# A nanobody against a bacterial Imm33-like protein

A tryptophan lies on a strand of the target, a bacterial Imm33-like domain-containing protein, in a site that also offers a tyrosine, acidic side chains and exposed backbone. The nanobody complexes described here are computed, as is every verdict on whether binding rises, falls or holds; nothing is measured.

Target sequence: MTVVSEQIKECQDQNSIPIFPLFNQMIVISEGVLEGDFVDAVRYPSPQHMTGWWLTTNLYNNDIKTLKTIHYHHLAFKRPDLIKYLALPFGFRFLSENKMIWFDEGVLS

Starting nanobody: QLQLVESGGGLVQAGGSMRLSCAASRNIDNYIMGWHRQAPGKQRELVAKIMFELTLYADSVKGRFTISRDNTKNTVYLQMNSLKVEDTAVYYCAAQLPLASSAYWGQGTQVTVSS

Co-folded model of the target and the binder:
């Protein structure tokens, strides 16, 4: 099963239409994400060069200066386990540890 | 608690410019900051958001409005150019930590654009 078909399935399960990240879009990550830690993620409405996803771990301490941006393809290579969630439209959140997905209207305002 | 106070609103003629300020009671370095507006009888809408160094604008204000921040003064600005009557609204400043469930809001400042 392809990554795109898994992304479509996740969006179908949430009664939503996918918004696919593009190869050269940028994604916001905290310490621990590339190392394989569990993530808490949120997709904000964002400029066209950004996926809108912010991925954090329990190592993030609310210091925005510790966040960095990387290309989406770098994340996809390092964290293939997360990719199925990343076509969820703006406003969606997930927790990778227990595979919780929900829509948060506060993200869109 | 974080307190936000807007200023700079008032009456302006269509085509004019105005700059709103939002003063925060403490450091805003780590906050997503935004401007929203609410016209009479309408729902509050996002105008502009600044997330670290990233900015986002509502389509209706792109090219006319600019959000900026000065973290040394704990202040966020909204520069509004080429104002239209439909920009008339109460403008609110908002602050939210990333991934937080709620935001802090100011009391609002009235902007009235006359033809």
């Amino acid at each position: 099963m392809t990554v795109v078909s898994e992304q479509i399935k996740e969006c179908q399960d949430q009664n939503s239409i996918p918004i696919f990240p593009l190869f050269n879009q940028m994604i916001v990550i905290s310490e621990g994400v590339l190392e394989g830690d569990f993530v808490d993620a949120v997709r904000y409405p964002s400029p066209q060069h950004m996926t809108g996803w912010w991925l954090t771990t329990n190592l993030y301490n609310n210091d925005i200066k510790t966040l960095k941006t990387i290309h989406y393809h770098h994340l996809a290579f390092k964290r293939p386990d997360l990719i199925k969630y990343l076509a969820l439209p703006f406003g969606f959140r997930f927790l990778s540890e227990n595979k919780m997905i929900w829509f948060d209207e506060g993200v869109l305002s | 608690q974080l307190q936000l106070v807007e200023s700079g609103g008032g009456l302006v003629q269509a085509g004019g410019s105005m700059r709103l300020s939002c003063a925060a009671s403490r450091n805003i370095d780590n906050y997503i900051m935004g401007w929203h507006r609410q016209a009479p009888g309408k729902q509050r809408e996002l105008v502009a958001k600044i997330m670290f160094e990233l900015t986002l604008y509502a389509d209706s204000v792109k090219g006319r409005f600019t959000i900026s921040r000065d973290n040394t003064k704990n202040t966020v600005y909204l520069q509004m150019n080429s104002l239209k009557v439909e920009d008339t609204a109460v403008y609110y400043c908002a602050a939210q930590l990333p991934l937080a469930s709620s935001a802090y809001w100011g009391q609002g400042t009235q902007v009235t654009v006359s033809s």

Numbering runs sequentially along each chain and follows no antibody scheme. Each variant is built from and compared with the current lead, initially the starting nanobody. Its mutations carry forward only if predicted binding is stronger.

## CDR3 and the target's strands

What does valine do in place of the binder's Pro98, which rests against target Trp54?

Result: Predicted binding is about the same. Valine keeps the Trp54 contact, suggesting that another compact, nonpolar side chain can do the proline's job.

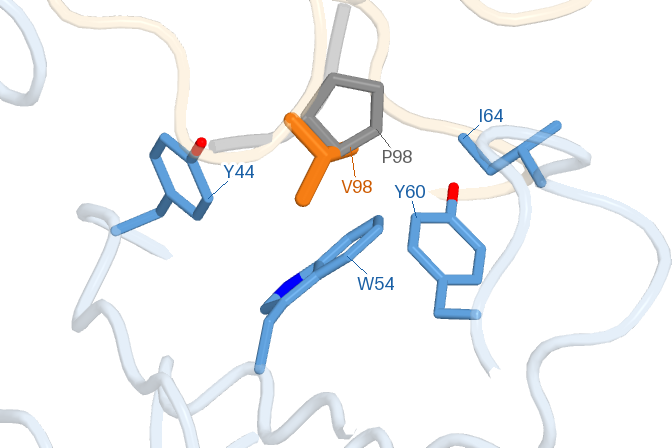
Valine (orange) in place of Pro98 (gray), with target Tyr44, Trp54, Tyr60 and Ile64 in blue. Dashes in these pictures mark polar contacts in a single prediction; the text counts only contacts that most of the models share.

What about arginine in place of Pro98, beside the same target tryptophan?

Result: The predicted loss is large, and the complex cannot be modelled reliably. A long, charged side chain probably fits poorly where proline meets the aromatic ring.

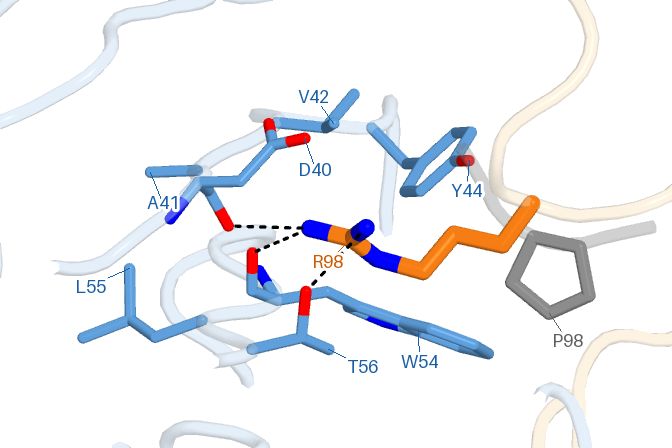
Arginine in place of Pro98, near target Val42, Tyr44 and Trp54.

The binder's Leu99 touches target Asp40, Ala41, Val42 and Thr56, while its backbone hydrogen-bonds to Tyr44 and Arg93. How does arginine in place of Leu99 fare?

Result: Predicted binding holds level. Arginine keeps the backbone bonds and adds a salt bridge to Asp40 and a hydrogen bond to Thr56. These may offset its lost packing against Ala41 and Val42.

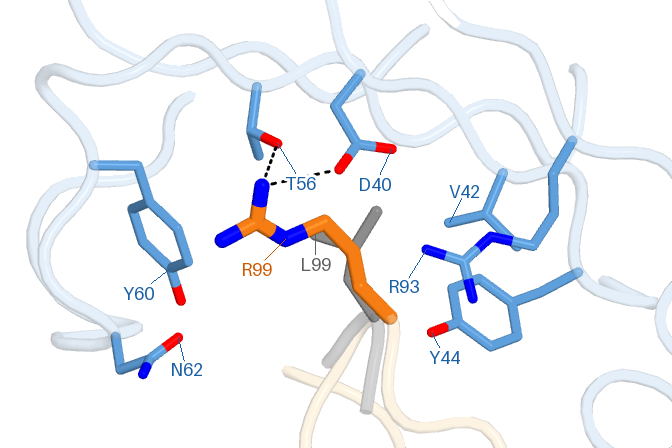
Arginine in place of Leu99, near target Asp40, Val42 and Thr56.

What follows from glycine in place of Leu99, removing the side chain that lies against target Val42 and Thr56?

Result: Predicted binding is weaker, with no dependable model of the complex. Lost packing and a more flexible loop are both plausible causes.

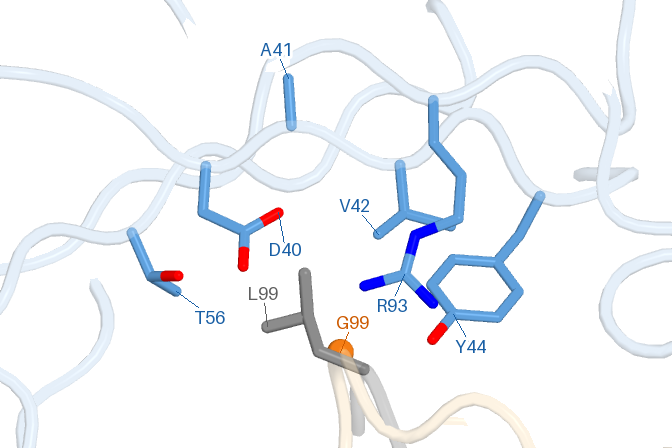
Glycine in place of Leu99, near target Asp40, Ala41, Val42 and Thr56.

## The binding loops around target Tyr44 and Ile64

In CDR1, Ile32 leans on target Tyr44. What happens with asparagine in place of Ile32?

Result: There is little predicted change. Asparagine only grazes target Tyr44, Trp54 and Ile64, so the isoleucine's contact seems to contribute little.

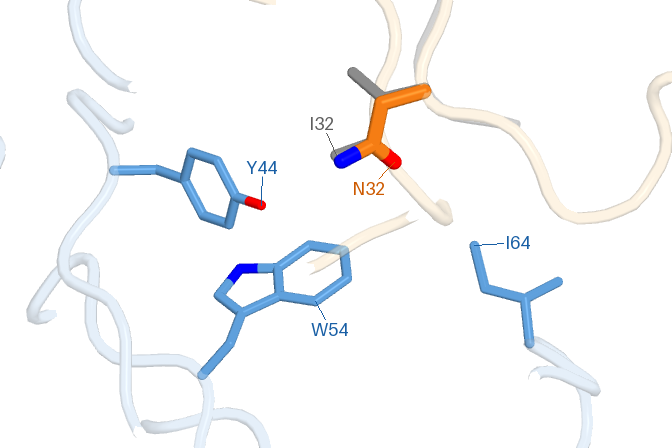
Asparagine in place of Ile32, near target Tyr44, Trp54 and Ile64.

The binder's Asn30 lies along target Asn62, Asp63 and Ile64, hydrogen-bonding to the backbone of Asn62 and Ile64. Its Met51 touches target Tyr44 and Trp54. What comes of methionine in place of Asn30 with tryptophan in place of Met51?

Result: Predicted binding is far weaker, and the nanobody's placement is uncertain. Methionine cannot reproduce the amide's hydrogen bonds, and tryptophan may crowd the target's rings, but this variant cannot separate the effects.

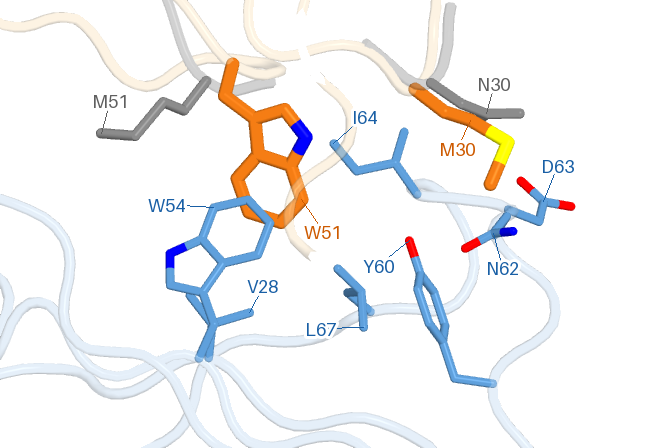
Methionine and tryptophan in place of Asn30 and Met51, overlaid on the lead's pose near target Trp54, Asn62 and Ile64.

What if glycine stands in place of both Asn30 and Leu99, which meet the target around Asn62 and Val42 respectively?

Result: A large predicted loss follows, without a trustworthy structure. It exceeds the loss from glycine at 99 alone, suggesting that the Asn30 side chain matters too.

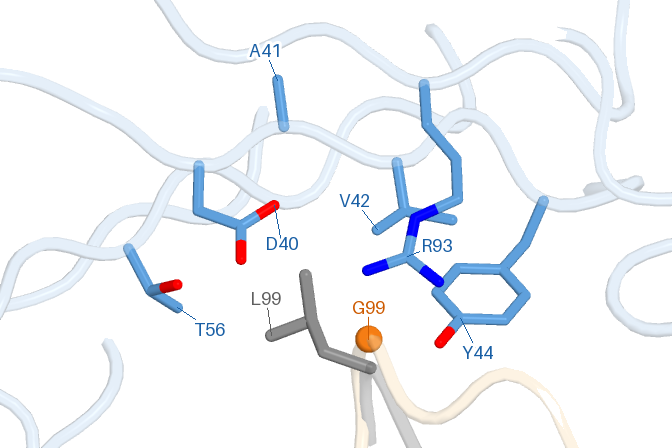
Glycine in place of Leu99 in the double variant, near target Asp40, Val42 and Thr56.

In CDR3, Gln96 just brushes target Gly106, and Leu97 just brushes target Asn62. How do tyrosines in place of Gln96 and Leu97 perform?

Result: The pair brings a predicted loss, and the binding arrangement is unresolved. One or both rings may be hard to accommodate.

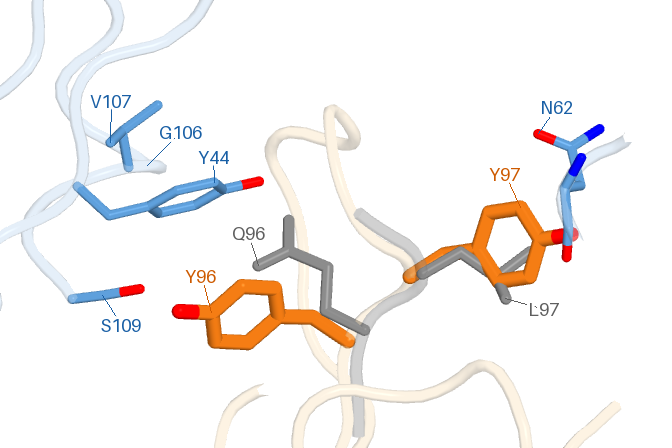
Tyrosines in place of Gln96 and Leu97, near target Tyr44, Asn62 and Gly106.

What is the effect of methionine in place of Ile32, the CDR1 neighbour of target Tyr44?

Result: Predicted binding is stronger, and this variant becomes the current lead. Met32 touches target Trp54 as well as Tyr44, and the binder's Phe52 also gains contact with Trp54. A longer, flexible, nonpolar chain probably fits against both rings better than isoleucine or asparagine can.

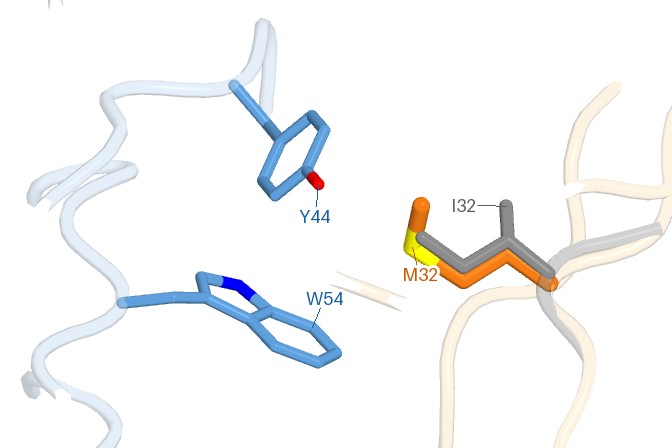
Methionine in place of Ile32, near target Tyr44 and Trp54.

Asn30 of the current lead still bonds to the backbone of target Asn62 and Ile64, and touches Asp63 and Ile64. What does methionine in place of Asn30 do alone?

Result: Predicted binding is weaker. Methionine retains only the Asp63 contact, and the missing hydrogen bonds are the likely cost.

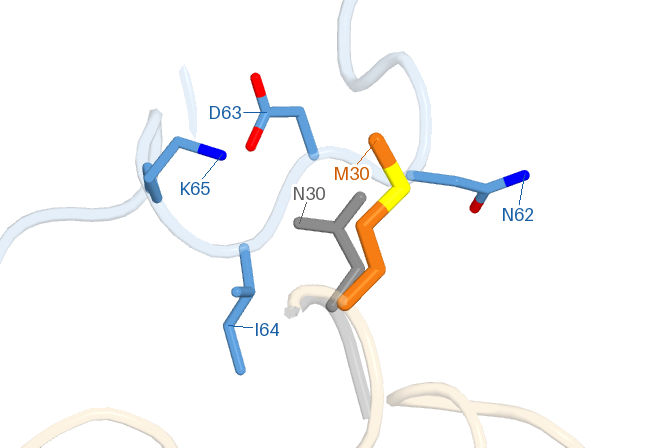
Methionine in place of Asn30, near target Asn62, Asp63, Ile64 and Lys65.

The binder's Phe52 sits against target Trp54, Ile64 and Leu67. What happens with arginine in place of both Phe52 and the backbone-binding Asn30?

Result: The outcome is a predicted loss. Arg30 touches target Asp63 and bonds to the backbone of Asn61 instead of Asn62 and Ile64. Arg52 stays against Ile64 and Leu67 and hydrogen-bonds to Thr69 and the Leu67 backbone, but leaves Trp54. The new bonds apparently fail to repay what is lost, though either mutation could be responsible.

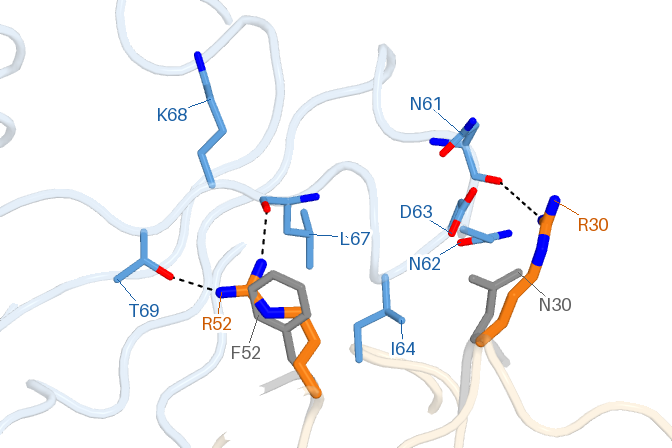
Arginines in place of Asn30 and Phe52, near target Asn61, Asp63, Leu67 and Thr69.

## The patches at target Asp40 and Asp63

With Met32 present, Leu99 still covers target Asp40, Ala41, Val42 and Thr56. How does arginine in place of Leu99 fare in this setting?

Result: Again, predicted binding is essentially unchanged. The backbone bonds persist, and a salt bridge to Asp40 and a hydrogen bond to Thr56 seem an even trade for leucine's packing. Leucine stays.

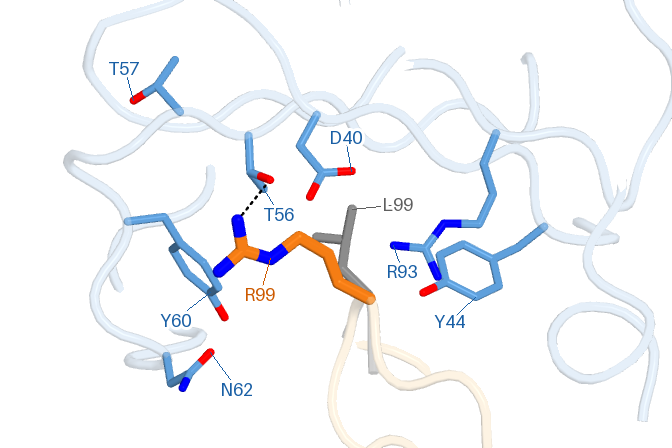
Arginine in place of Leu99, near target Asp40, Tyr44, Thr56 and Arg93.

What about leucine in place of Asn30, whose amide bonds to the target backbone at Asn62 and Ile64?

Result: Predicted binding is much weaker, and no reliable complex emerges. Leucine is close to asparagine in size, which points to the loss of hydrogen bonding. The contacts do not explain why it fares worse than methionine.

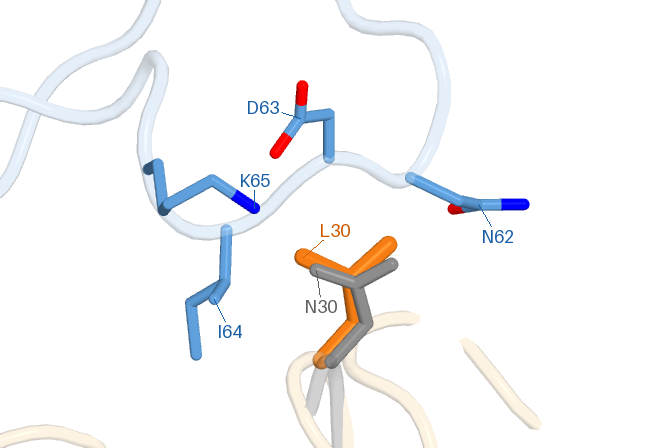
Leucine in place of Asn30, overlaid on the lead's pose near target Asn62, Asp63 and Ile64.

How does valine in place of Leu99 suit the patch formed by target Asp40, Ala41, Val42 and Thr56?

Result: It gives a predicted loss. Valine keeps the backbone bonds and most of the packing but no longer reaches Ala41. Taken with glycine and arginine, this suggests that the position needs at least leucine's length.

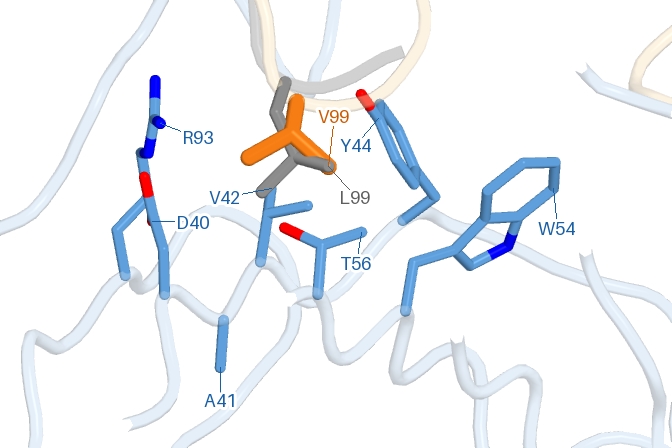
Valine in place of Leu99, near target Asp40, Ala41, Val42 and Thr56.

## The aromatic pair and its margins

The binder's Met32 touches target Tyr44 and Trp54, and its Pro98 also meets Trp54. What comes of glutamate in place of Met32 with tyrosine in place of Pro98?

Result: The predicted loss is large, leaving no credible structure to inspect. Burying a charge at 32 or adding bulk at 98 could each be to blame.

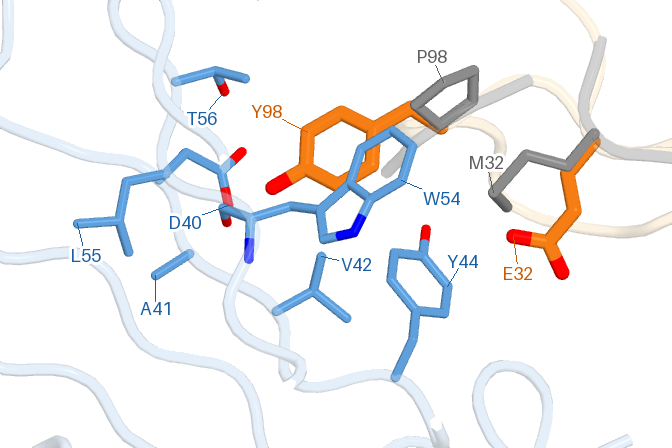
Glutamate and tyrosine in place of Met32 and Pro98, overlaid on the lead's pose near target Val42, Tyr44 and Trp54.

Asp29 in CDR1 makes only glancing contact with target Ile64. What does asparagine in place of Asp29 do?

Result: Predicted binding is weaker. Asparagine touches Ile64 just as lightly, and the binder's Gln96 gains a hydrogen bond to the backbone of target Gly106, so the contacts leave this loss unexplained.

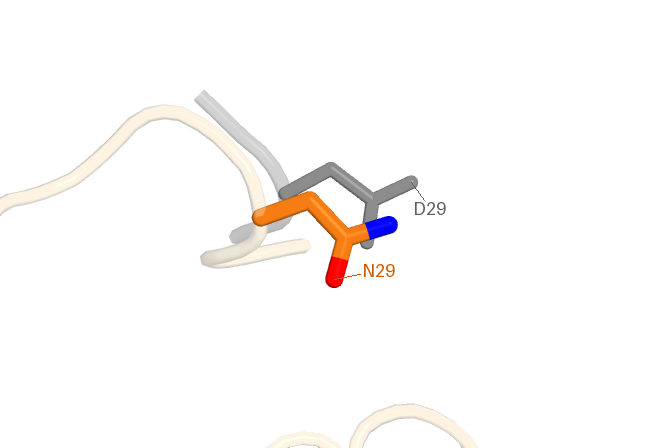
Asparagine in place of Asp29, with no target residue close enough to be drawn.

What happens with arginine in place of Gln96, which in the current lead scarcely reaches target Gly106?

Result: A predicted gain makes this the current lead, carrying Met32 and Arg96. The arginine forms a salt bridge with target Asp104, hydrogen-bonds to Tyr44 and the Gly106 backbone, and lies against Tyr44, Gly106 and Val107. These contacts probably outweigh repulsion from nearby target Arg93. Along CDR3, the backbone bond to Tyr44 shifts from Leu99 to Pro98, and the Ala100 backbone gains one to target Arg93.

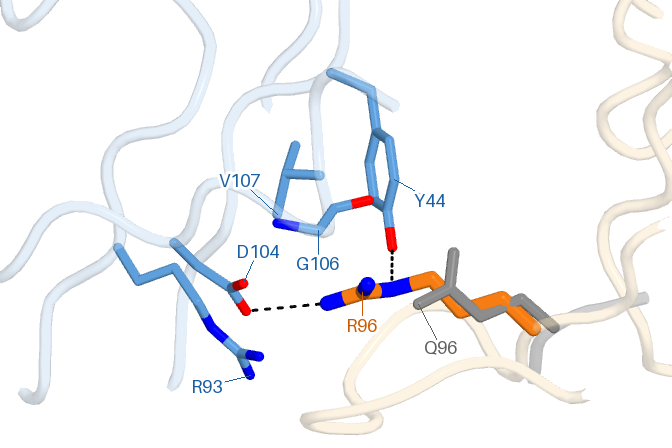
Arginine in place of Gln96, near target Tyr44, Arg93, Asp104, Gly106 and Val107.

In this lead, Phe52 rests on target Ile64 and Pro98 on target Trp54. How does tryptophan in place of Phe52 perform together with valine in place of Pro98?

Result: Predicted binding is stronger, and both mutations are kept. Trp52 spreads across target Val28, Trp54, Ile64, Leu67, Lys68 and Thr69, while Val98 preserves the Trp54 contact and the backbone bond to Tyr44. Valine alone is neutral in the starting nanobody, so the larger ring is the likelier cause, although Trp52 is not tested by itself.

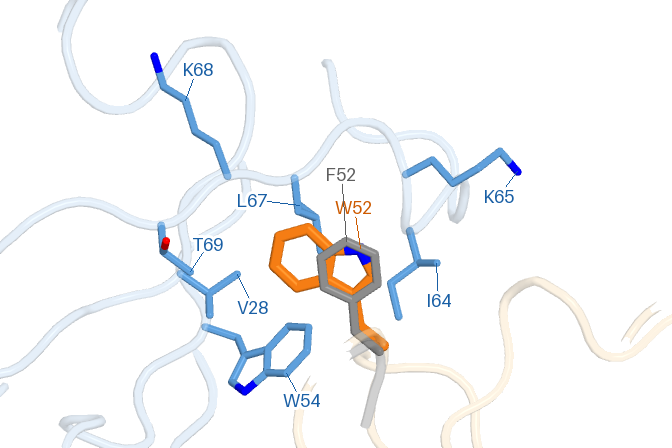
Tryptophan in place of Phe52, near target Val28, Trp54, Ile64, Leu67, Lys68 and Thr69.

## The whole interface

The best design overall carries Met32, Trp52, Arg96 and Val98. Its predicted binding is far stronger than that of the starting nanobody, and its interface is modelled with confidence.

Final nanobody: QLQLVESGGGLVQAGGSMRLSCAASRNIDNYMMGWHRQAPGKQRELVAKIMWELTLYADSVKGRFTISRDNTKNTVYLQMNSLKVEDTAVYYCAARLVLASSAYWGQGTQVTVSS

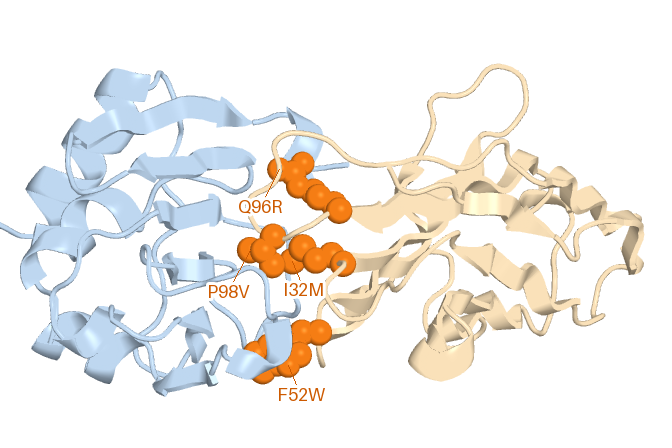
The final complex, with the target pale blue, the binder pale orange and side chains that differ from the start as orange spheres.

The predictions favor a binder that surrounds target Trp54 with nonpolar side chains: methionine at 32, which also reaches Tyr44, a compact proline or valine at 98, and probably a broad aromatic ring at 52. The binder's Met51 joins this cluster, while its His36, Lys49, Leu54 and Leu56 make further contacts whose value is untested.

Around that core, the predictions favor asparagine at binder position 30 to hydrogen-bond with the target backbone, and arginine at 96 to reach target Asp104 and Tyr44. Position 99 appears to need length, with leucine and arginine serving about equally. Aspartate is preferred to asparagine at 29, for reasons that remain unclear.

They disfavor nonpolar replacements at 30, short side chains at 99 and arginine at 98. Tryptophan at 51, arginine at 52, glutamate at 32 and tyrosine at 96, 97 or 98 also call for caution, though each appears only alongside another mutation.